# Mutating an antibody Fv against an HTH cro/C1-type protein

The target is a bacterial HTH cro/C1-type domain-containing protein.

Target sequence: MYLPRLRDLREDHDMTQAQIAAILGIDQRVYSIYETGKRDIPLPHLVTLADYYKVSTDYLLGREKS

Starting Fv, numbered sequentially along each chain: VH: QVQLVQSGAEVKKPGASVKVSCETSGYTFTSYEISWVRQAPGHGLEWMGWIFPFLGRTNYAQKLQGRVTMTTDTSTSTAYMELRSLRSDDTAVYYCARDYDDDTDDIYWGQGTLVTVSS VL: DIQMTQSPSSVSASVGDRVTITCRASQGIYNVLAWFQHKPGKAPKLLIYAASNLQSGVPSRFSGSGSGTDFTLTISSLQPEDFATYYCQQGLSLTYTFGQGTRLEIK

Here is the predicted structure of the unmutated complex.
Amino acid sequence: MYLPRLRDLREDHDMTQAQIAAILGIDQRVYSIYETGKRDIPLPHLVTLADYYKVSTDYLLGREKS
Amino acid sequence: QVQLVQSGAEVKKPGASVKVSCETSGYTFTSYEISWVRQAPGHGLEWMGWIFPFLGRTNYAQKLQGRVTMTTDTSTSTAYMELRSLRSDDTAVYYCARDYDDDTDDIYWGQGTLVTVSS
Amino acid sequence: DIQMTQSPSSVSASVGDRVTITCRASQGIYNVLAWFQHKPGKAPKLLIYAASNLQSGVPSRFSGSGSGTDFTLTISSLQPEDFATYYCQQGLSLTYTFGQGTRLEIK
């Protein structure tokens, strides 16, 4: 499942994939699998990113406008 | 321009330690991991470990766990690799590298540092 | 650590030849594989990342394929500057590992 808001939020915060991966406790190359939609992001990581970016999980999933 | 400039060649005796520096410039130091890779004469590339200045995380090759320490100094944008209890088979060229990010960027290497361990 | 095994260990080839180098992982690594070129006296150069993505500035004669455990680097028409040693590297685990290398020599 491709979630374009993951990339948009990361770029809006001027962060590398390595920095986001470090927040999640995973490797940058693993995070890239999730951000490109090659594998679904695990729910715990999705929640962590929602908390980090101060947005809802529905926003990250594209189910809610900003 | 991204640059990584390493400290000069070293000659050490078995049992000693070596600390190689890697001074970086031209990018945001805390945005990328720094990997250390070595190549012994007649051998292939061996990944030693990485350090990520962002949160101070490190990961070391299992073979080197316990003998290697990687550190950074954010105020000088410099990474360090210390290898202890040197053996003759630690003779190699040691490289630092700003690792690539899958999304956008290339890998950038230091010039290499020859460390010779001889009795 | 995930072991990476390259084949062949060396290959002799002529300019214009098609060359294929393989890399096998000891466990599945999805597409988290990079290919590097290394020439004596120079730092290694990234050619391919994520198994098949050509790095900017790398000639289009280089291509990568595969996923899971079996990966291939192909040079479609060998040029004089391509004589080098080639390495695969996995990045799935937090401990990155190189294959043992494949030396490409002029015949």
């Amino acid at each position: 499942m491709y979630l374009p808001r993951l990339r948009d939020l990361r770029e809006d915060h001027d962060m590398t994939q390595a920095q986001i991966a470090a927040i999640l406790g995973i490797d940058q190359r693993v995070y890239s699998i999730y951000e490109t939609g090659k594998r679904d992001i695990p729910l715990p990581h999705l929640v962590t990113l929602a908390d980090y970016y101060k947005v809802s999980t529905d926003y990250l999933l594209g189910r809610e406008k900003s | 321009q991204v640059q990584l400039v390493q400290s000069g060649a070293e000659v050490k005796k078995p049992g000693a330690s070596v600390k190689v520096s890697c001074e970086t410039s031209g990018y945001t130091f805390t945005s990328y991991e720094i990997s250390w890779v070595r190549q012994a004469p007649g051998h292939g590339l061996e990944w030693m470990g990485w350090i990520f200045p962002f949160l101070g995380r490190t990961n070391y090759a299992q073979k080197l766990q316990g003998r290697v320490t990687m550190t950074t100094d954010t105020s000088t944008s410099t990474a360090y690799m210390e290898l202890r209890s040197l053996r003759s088979d630690d003779t190699a060229v040691y490289y630092c590298a700003r690792d690539y990010d899958d999304d956008t960027d290339d890998i950038y290497w230091g010039q290499g540092t020859l460390v010779t361990v001889s009795s | 650590d995930i072991q990476m095994t390259q084949s062949p260990s060396s290959v002799s080839a002529s300019v214009g030849d098609r060359v294929t180098i393989t890399c096998r992982a000891s466990q599945g690594i999805y597409n988290v594989l990079a290919w590097f070129q290394h020439k004596p006296g120079k730092a290694p150069k990234l050619l391919i990342y994520a198994a098949s993505n050509l790095q900017s500035g790398v000639p289009s004669r280089f291509s990568g394929s595969g996923s899971g455990t079996d990966f291939t680097l192909t040079i479609s028409s060998l040029q004089p500057e391509d004589f080098a040693t080639y390495y695969c590297q996995q990045g799935l685990s937090l401990t990155y590992t190189f294959g043992q290398g494949t030396r490409l020599e002029i015949k």

All structures and binding outcomes here are computed predictions, with no measurements behind them.

1. How would F to H at VH position 52, Y to F at VL position 30 and G to K at VL position 91 change binding? They are predicted to weaken it. Originally, VH F52 rests on target A18, Q19 and A22, and VL Y30 on target I33 and R39. Lysine at VL 91 might be repelled by nearby target R29, but the mutant cannot be placed reliably, so the cause stays open. The starting Fv remains the working design.

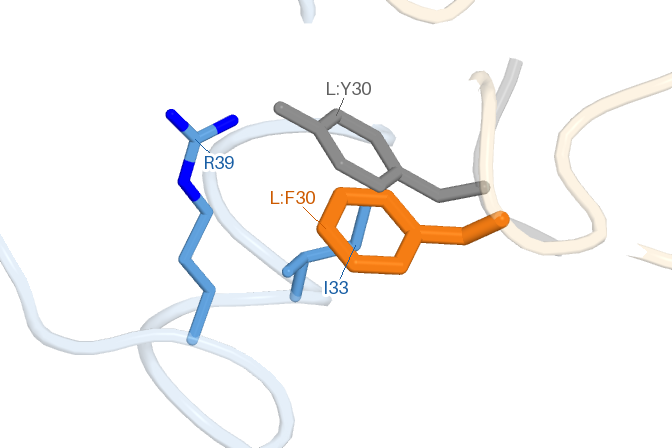
Y to F at VL position 30, with the old side chain gray, the new one orange and target I33 and R39 blue. In every panel, a dashed line is a polar contact in that particular model; the text goes by what most predictions agree on, which may be fewer bonds.

2. After E to Y at VH position 33, R to I at VH position 57 and Q to A at VL position 55, how well does the Fv bind? Better, by prediction, and this becomes the working design. VH E33 sat beside another acid, target D27. Tyrosine removes that repulsion, lies against target A18 and Q28, and hydrogen-bonds to the Q28 backbone. That plausibly helps, though the mutations are not tested separately. VH I57 only grazes the target, and VL A55 makes no lasting contact.

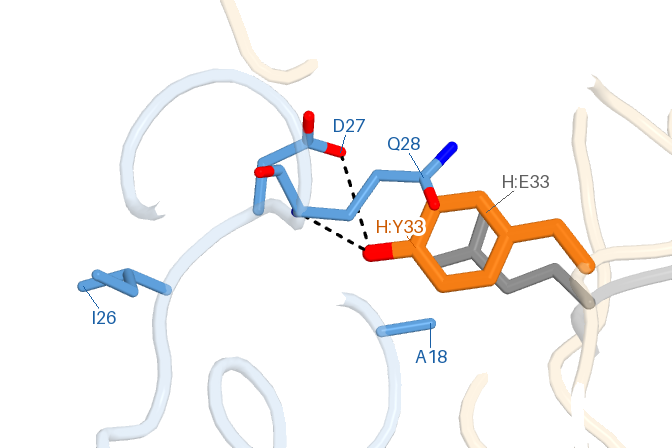
E to Y at VH position 33, with target A18, I26, D27 and Q28.

3. Will Y to N at VH position 32 and G to S at VL position 91 let the Fv engage more strongly? No, predicted binding falls, and neither is kept. VL S91 adds a hydroxyl that hydrogen-bonds to target R29, but VH N32 gives up the tyrosine's packing against target T16. In this setting, the new bond apparently does not cover the costs.

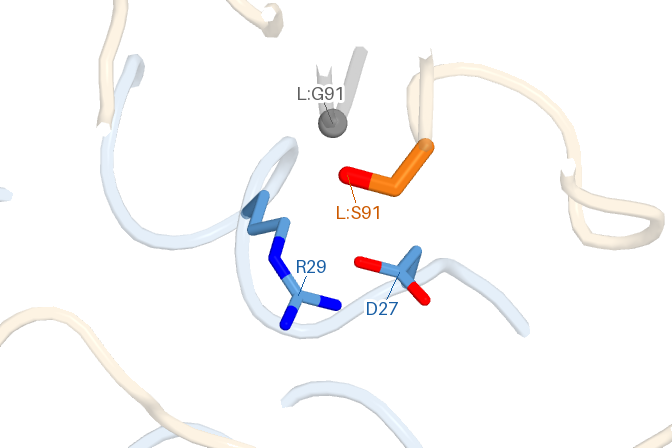
G to S at VL position 91, with target D27 and R29.

4. What would F to S at VH position 52, G to S at VL position 91 and L to I at VL position 92 do to the interaction? They are expected to weaken it, so the working design stands. With the VH 52 ring gone, VH Y33 trades its bond to the target Q28 backbone for the backbones of A22 and I26. VH Y100 loses its hydrogen bond to target R29, while VL S91 and I92 only brush the surface. These contacts single out no cause.

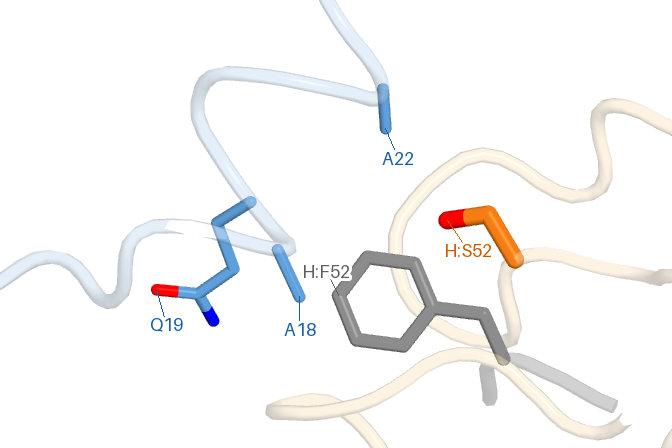
F to S at VH position 52, with target A18, Q19 and A22.

5. With Y to N at VH position 32, N to Y at VL position 31 and G to S at VL position 91, how well does the Fv bind? Less well in the prediction, and the mutant is dropped. VL Y31 reaches target I33 as well as K38, and VL S91 bonds to target R29. However, VL V32 leaves target I33 and VH Y33 leaves target A18, so the additions may come at the expense of existing packing.

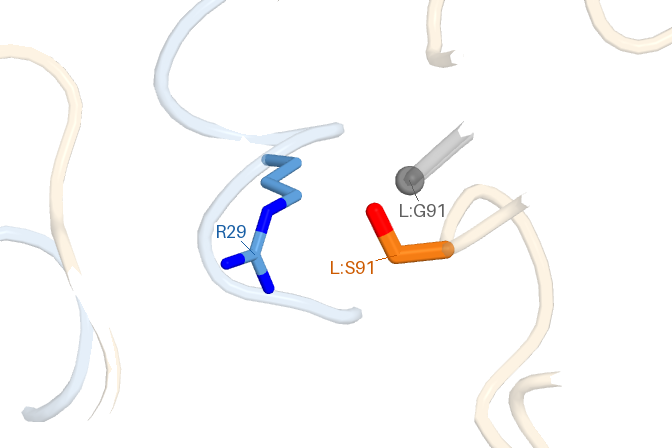
G to S at VL position 91, with target R29.

6. Will F to W at position 54, Y to H at position 100 and D to G at position 102, all in VH, tighten binding? No, modelled binding is weaker, and none is kept. The larger VH W54 spreads from target Q19 onto M15, A22 and I23, and VH H100 retains the tyrosine's contacts. But VH G102 loses the hydrogen bond to target S32, and VH D103 its salt bridge to target R10. Those polar losses may outweigh the extra packing.

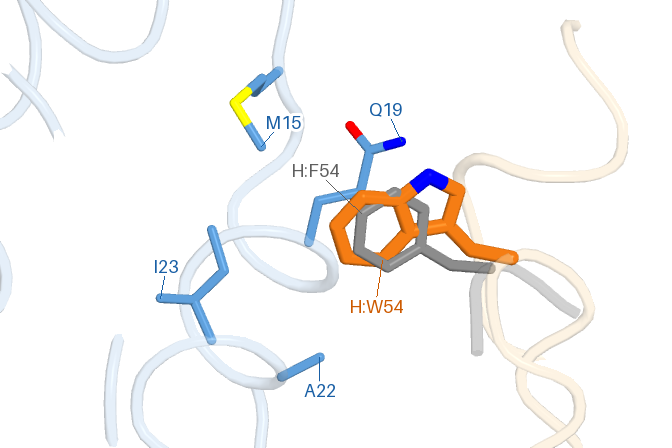
F to W at VH position 54, with target M15, Q19, A22 and I23.

7. How would S to A at VH position 31 and F to S at VH position 52 change the interaction? They are predicted to strengthen it, and both carry forward. VH A31 still bonds to target T16, since that bond uses the binder's backbone. VH S52 surrenders the ring's packing, but VH Y33 now settles against target A21 and A22 and bonds to the A22 backbone. A small neighbor may give the tyrosine room. The same serine appeared in mutant 4, so the accompanying mutations evidently matter.

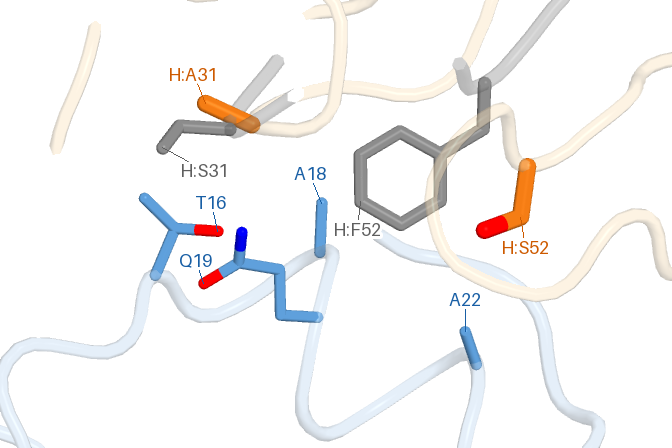
S to A at VH position 31 and F to S at VH position 52, with target T16, A18, Q19 and A22.

8. After W to S at VH position 50 and D to G at VH position 101, how does binding fare? It is predicted to be far weaker, and both are discarded. In the working design, VH W50 covers target I26 and D27 and bonds to D27, while VH D101 lies against target Q17 and Q28 and bonds to Q28. The small replacements probably cannot supply these contacts, though no dependable structure emerges to show it.

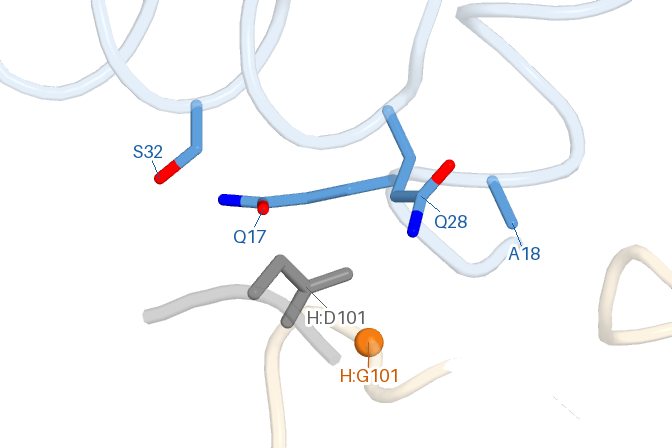
D to G at VH position 101, with target Q17, A18, Q28 and S32.

9. Will W to V at VH position 50, N to Y at VL position 31 and G to L at VL position 91 give a stronger hold? No, the computed hold is weaker, so the working design stays. VL L91 meets target R29, but neither VH V50 nor VL Y31 keeps steady contact, and VH Y33 loses packing with target A21 and D27. Valine has neither tryptophan's broad ring nor its hydrogen-bond donor, which may explain the decline.

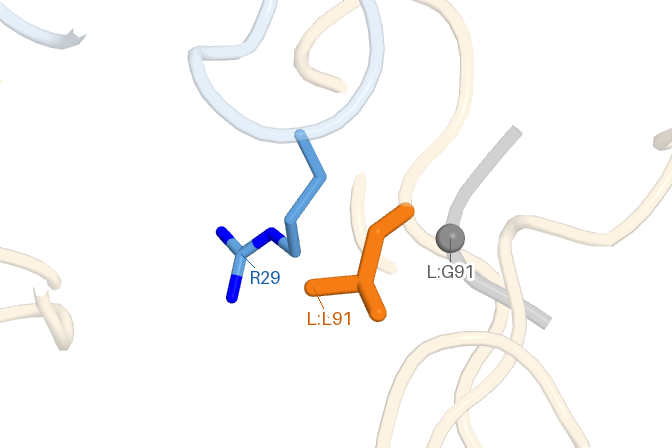
G to L at VL position 91, with target R29.

10. How would Y to N at VH position 32, D to H at VH position 99 and Q to D at VL position 89 affect binding? They are expected to weaken it and are not kept. The salt bridge to target R29 moves from VH D99 to VL D89, while VH N32 stays peripheral. Hydrogen bonds from VH W50 to target D27 and from VH Y100 to target R29 disappear, suggesting that the acid's placement matters along with its charge.

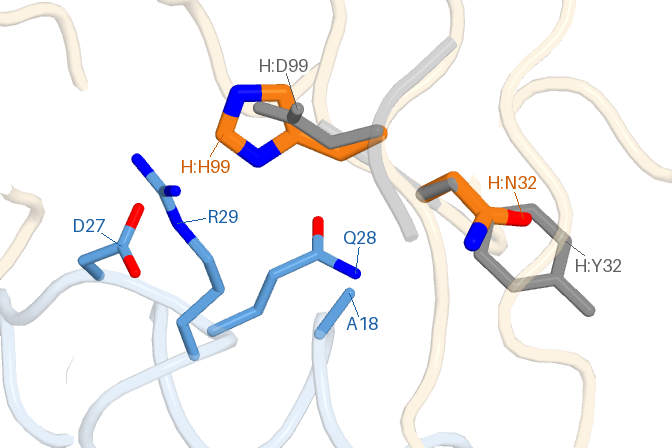
D to H at VH position 99 and Y to N at VH position 32, with target A18, D27, Q28 and R29.

11. After Y to F at VH position 32, D to L at VH position 103 and Y to H at VL position 30, how well does the Fv bind? Far less well, by prediction, and the mutant is set aside. VH F32 and VL H30 preserve their predecessors' contacts. Uncharged VH L103 still touches target Q17 but cannot form the salt bridges to R7 and R10. That looks costly, although VH W50 also lets go of target D27.

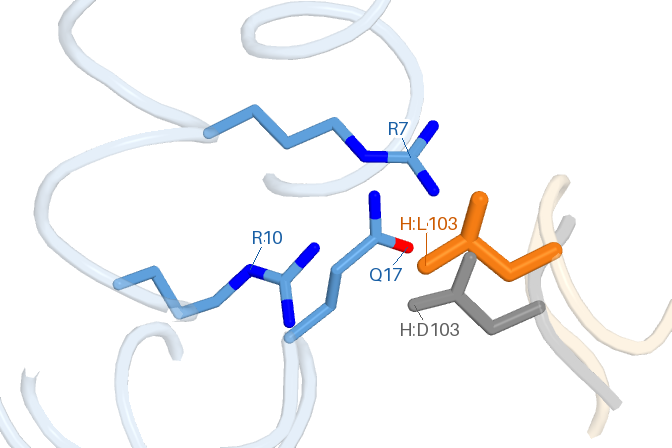
D to L at VH position 103, with target R7, R10 and Q17.

12. Will N to T at position 53, L to I at position 92 and Y to N at position 96, all in VL, strengthen engagement? Yes, predicted binding improves, and all three join the working design. VL I92 fits against target I33, which leucine only skimmed. VL N96 gives up aromatic packing but hydrogen-bonds to target R29 as well as D27, so a compact amide may suit this charged patch. VL T53 has no stable contact, and no mutation can be credited alone.

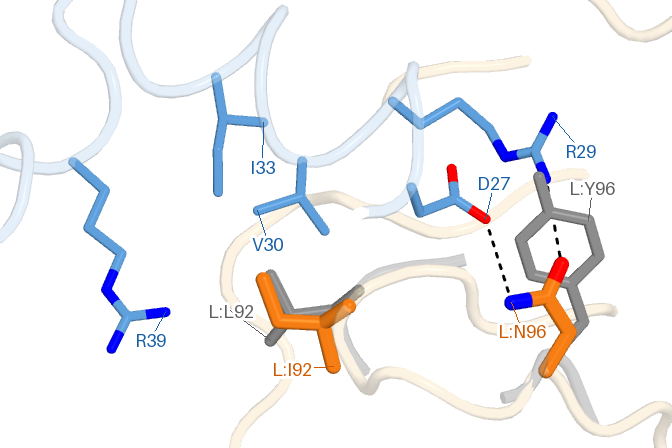
Y to N at VL position 96 and L to I at VL position 92, with target D27, R29, V30, I33 and R39.

13. How would Y to N at VH position 32 and G to S at VL position 91 change this design's interaction? They are predicted to strengthen it, and both are kept. VL S91 bonds to and rests against target R29, while VH N32 loses the packing with target T16. Much the same exchange was unfavorable in mutant 3, so the pair's value depends on the mutations adopted since. Perhaps the smaller VL N96 accommodates the serine better, but the contacts do not settle this.

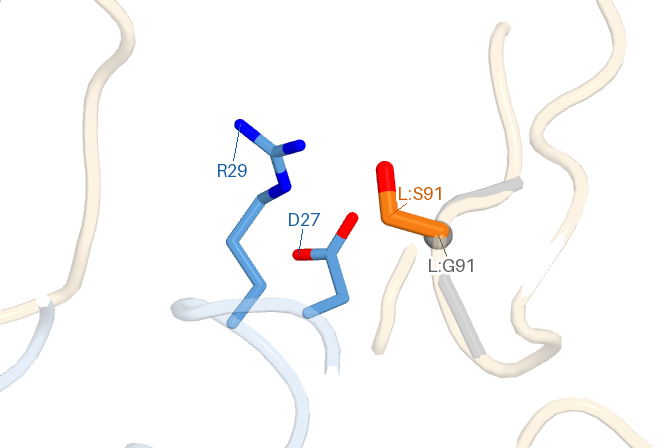
G to S at VL position 91, with target D27 and R29.

14. After S to T at VH position 52 and Y to F at VH position 100, how well does the Fv bind? Much less well in the prediction, so neither is kept. VH T52 presses on target A22 and may crowd VH Y33, which loses its bond to the target A21 backbone. VH F100 still lies against target R29 but loses its backbone bond there, and VH D101 stops bonding to target Q28. Even conservative swaps can apparently unsettle their neighbors.

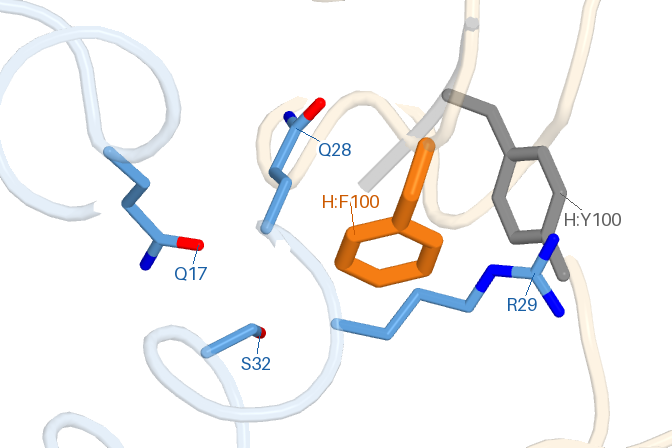
Y to F at VH position 100, with target Q17, Q28, R29 and S32.

15. Will Y to N at position 100, D to G at position 101 and D to E at position 103, all in VH, make binding stronger? No, it is computed to be weaker, and the working design holds. VH N100 and G101 keep only glancing contact around target Q28. VH E103 retains the negative charge yet loses the salt bridges to target R7 and R10, suggesting that these depend on side-chain length or loop shape.

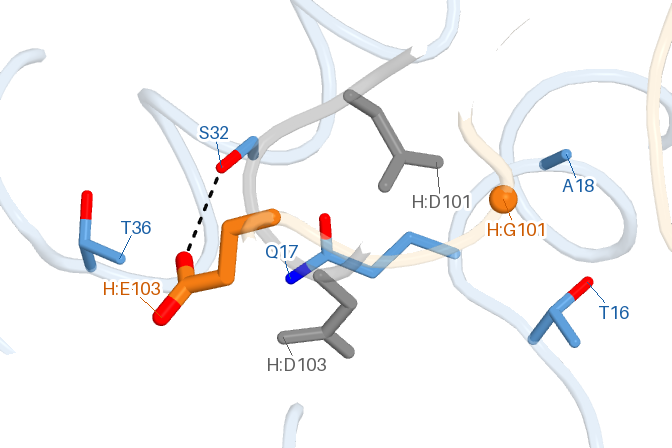
D to G at VH position 101 and D to E at VH position 103, with the old binder laid onto the new pose beside target T16, Q17, A18, S32 and T36.

16. What would F to S at VH position 54, I to P at VL position 92 and N to F at VL position 96 do to binding? They are predicted to weaken it greatly and are dropped. Serine removes the VH ring that covered target M15, Q19 and I23. In VL, proline restricts the backbone, and phenylalanine replaces a polar group near target D27 and R29. Any of these could hurt, but the mutant's placement is too uncertain to tell.

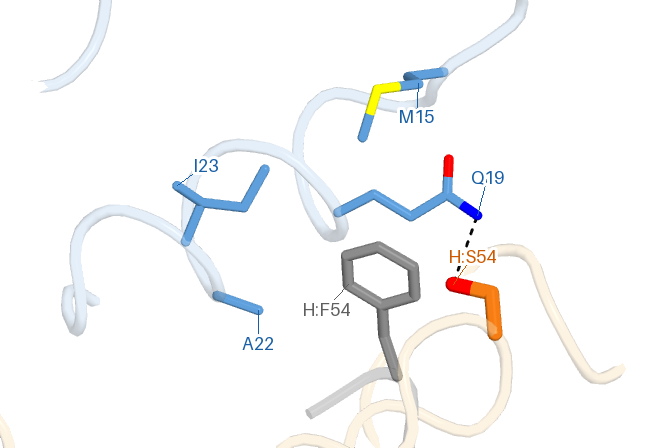
F to S at VH position 54, with target M15, Q19, A22 and I23.

17. With N to R at position 32, F to N at position 54 and D to R at position 101, all in VH, how does binding fare? It is expected to be far poorer, and none carries forward. The mutant lacks both the VH F54 ring and the acid that bonded to target Q28, and it brings positive charge toward an arginine-rich surface. With no trustworthy modelled complex, these remain possible explanations.

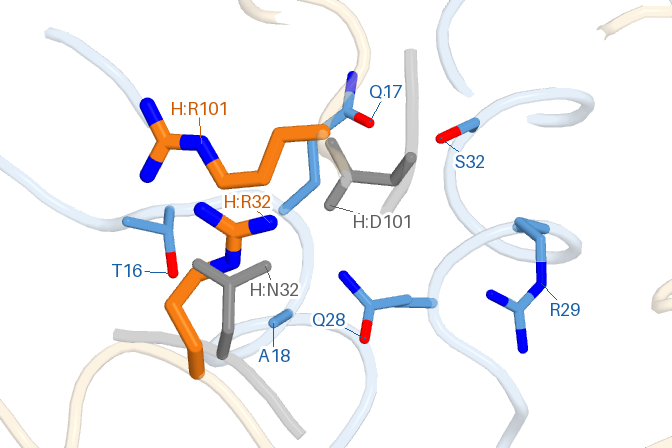
D to R at VH position 101 and N to R at VH position 32, with the mutant laid onto the earlier pose beside target T16, Q17, A18, Q28, R29 and S32.

18. Will T to M at VH position 30 and Y to Q at VH position 100 let the Fv engage more strongly? No, predicted binding drops sharply, and the working design is unchanged. VH M30 keeps its backbone bond to target Q19. VH Q100 loses both packing and backbone bonding with target R29, while VH D101 and D102 lose their bonds to target Q28 and S32, respectively. The tyrosine may help hold this whole loop in place.

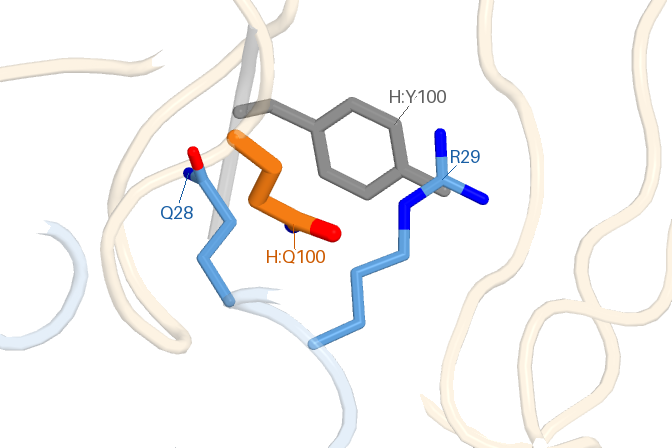
Y to Q at VH position 100, with target Q28 and R29.

The best design overall is mutant 13, which is predicted to bind far better than the start and has a confidently modelled interface. It carries the new residues A31, N32, Y33, S52 and I57 in VH, and T53, A55, S91, I92 and N96 in VL.

Final sequence: VH: QVQLVQSGAEVKKPGASVKVSCETSGYTFTANYISWVRQAPGHGLEWMGWISPFLGITNYAQKLQGRVTMTTDTSTSTAYMELRSLRSDDTAVYYCARDYDDDTDDIYWGQGTLVTVSS VL: DIQMTQSPSSVSASVGDRVTITCRASQGIYNVLAWFQHKPGKAPKLLIYAASTLASGVPSRFSGSGSGTDFTLTISSLQPEDFATYYCQQSISLTNTFGQGTRLEIK

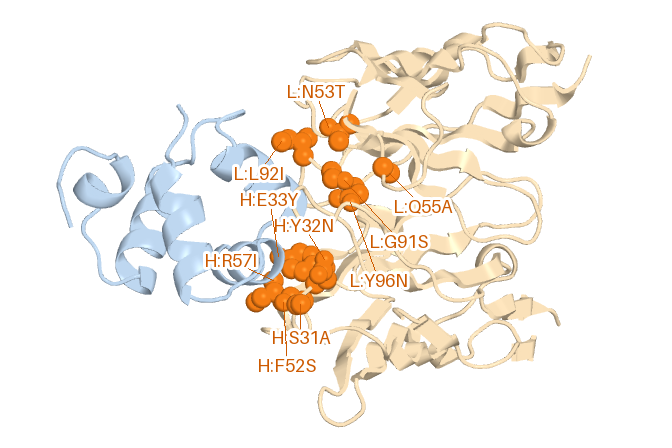
The final complex, with the target pale blue, the binder pale orange and side chains that differ from the start as orange spheres.

The predictions favor aromatic side chains along the target's stretch from M15 to Q28. Tyrosine at VH 33 combines packing with bonds to the target backbone, beside a small serine at VH 52. Tryptophan at VH 50 covers target I26 and D27, and phenylalanine at VH 54 covers target M15, Q19 and I23.

Around the target's arginines, they favor well-placed aspartates and hydrogen-bonding partners: VH D103 for target R7 and R10, VH D99 and Y100 for target R29, and VL Y30 for target R39. VH D101 holds target Q17 and Q28. VL S91 also bonds to target R29, but its pairing with VH N32 helps only after other mutations are in place.

The predictions argue against an acid at VH 33, small residues at VH 50 or 54, and replacing any of VH 99 to 103. Because these mutations were all made alongside others, each preference is an inference that may shift with its surroundings.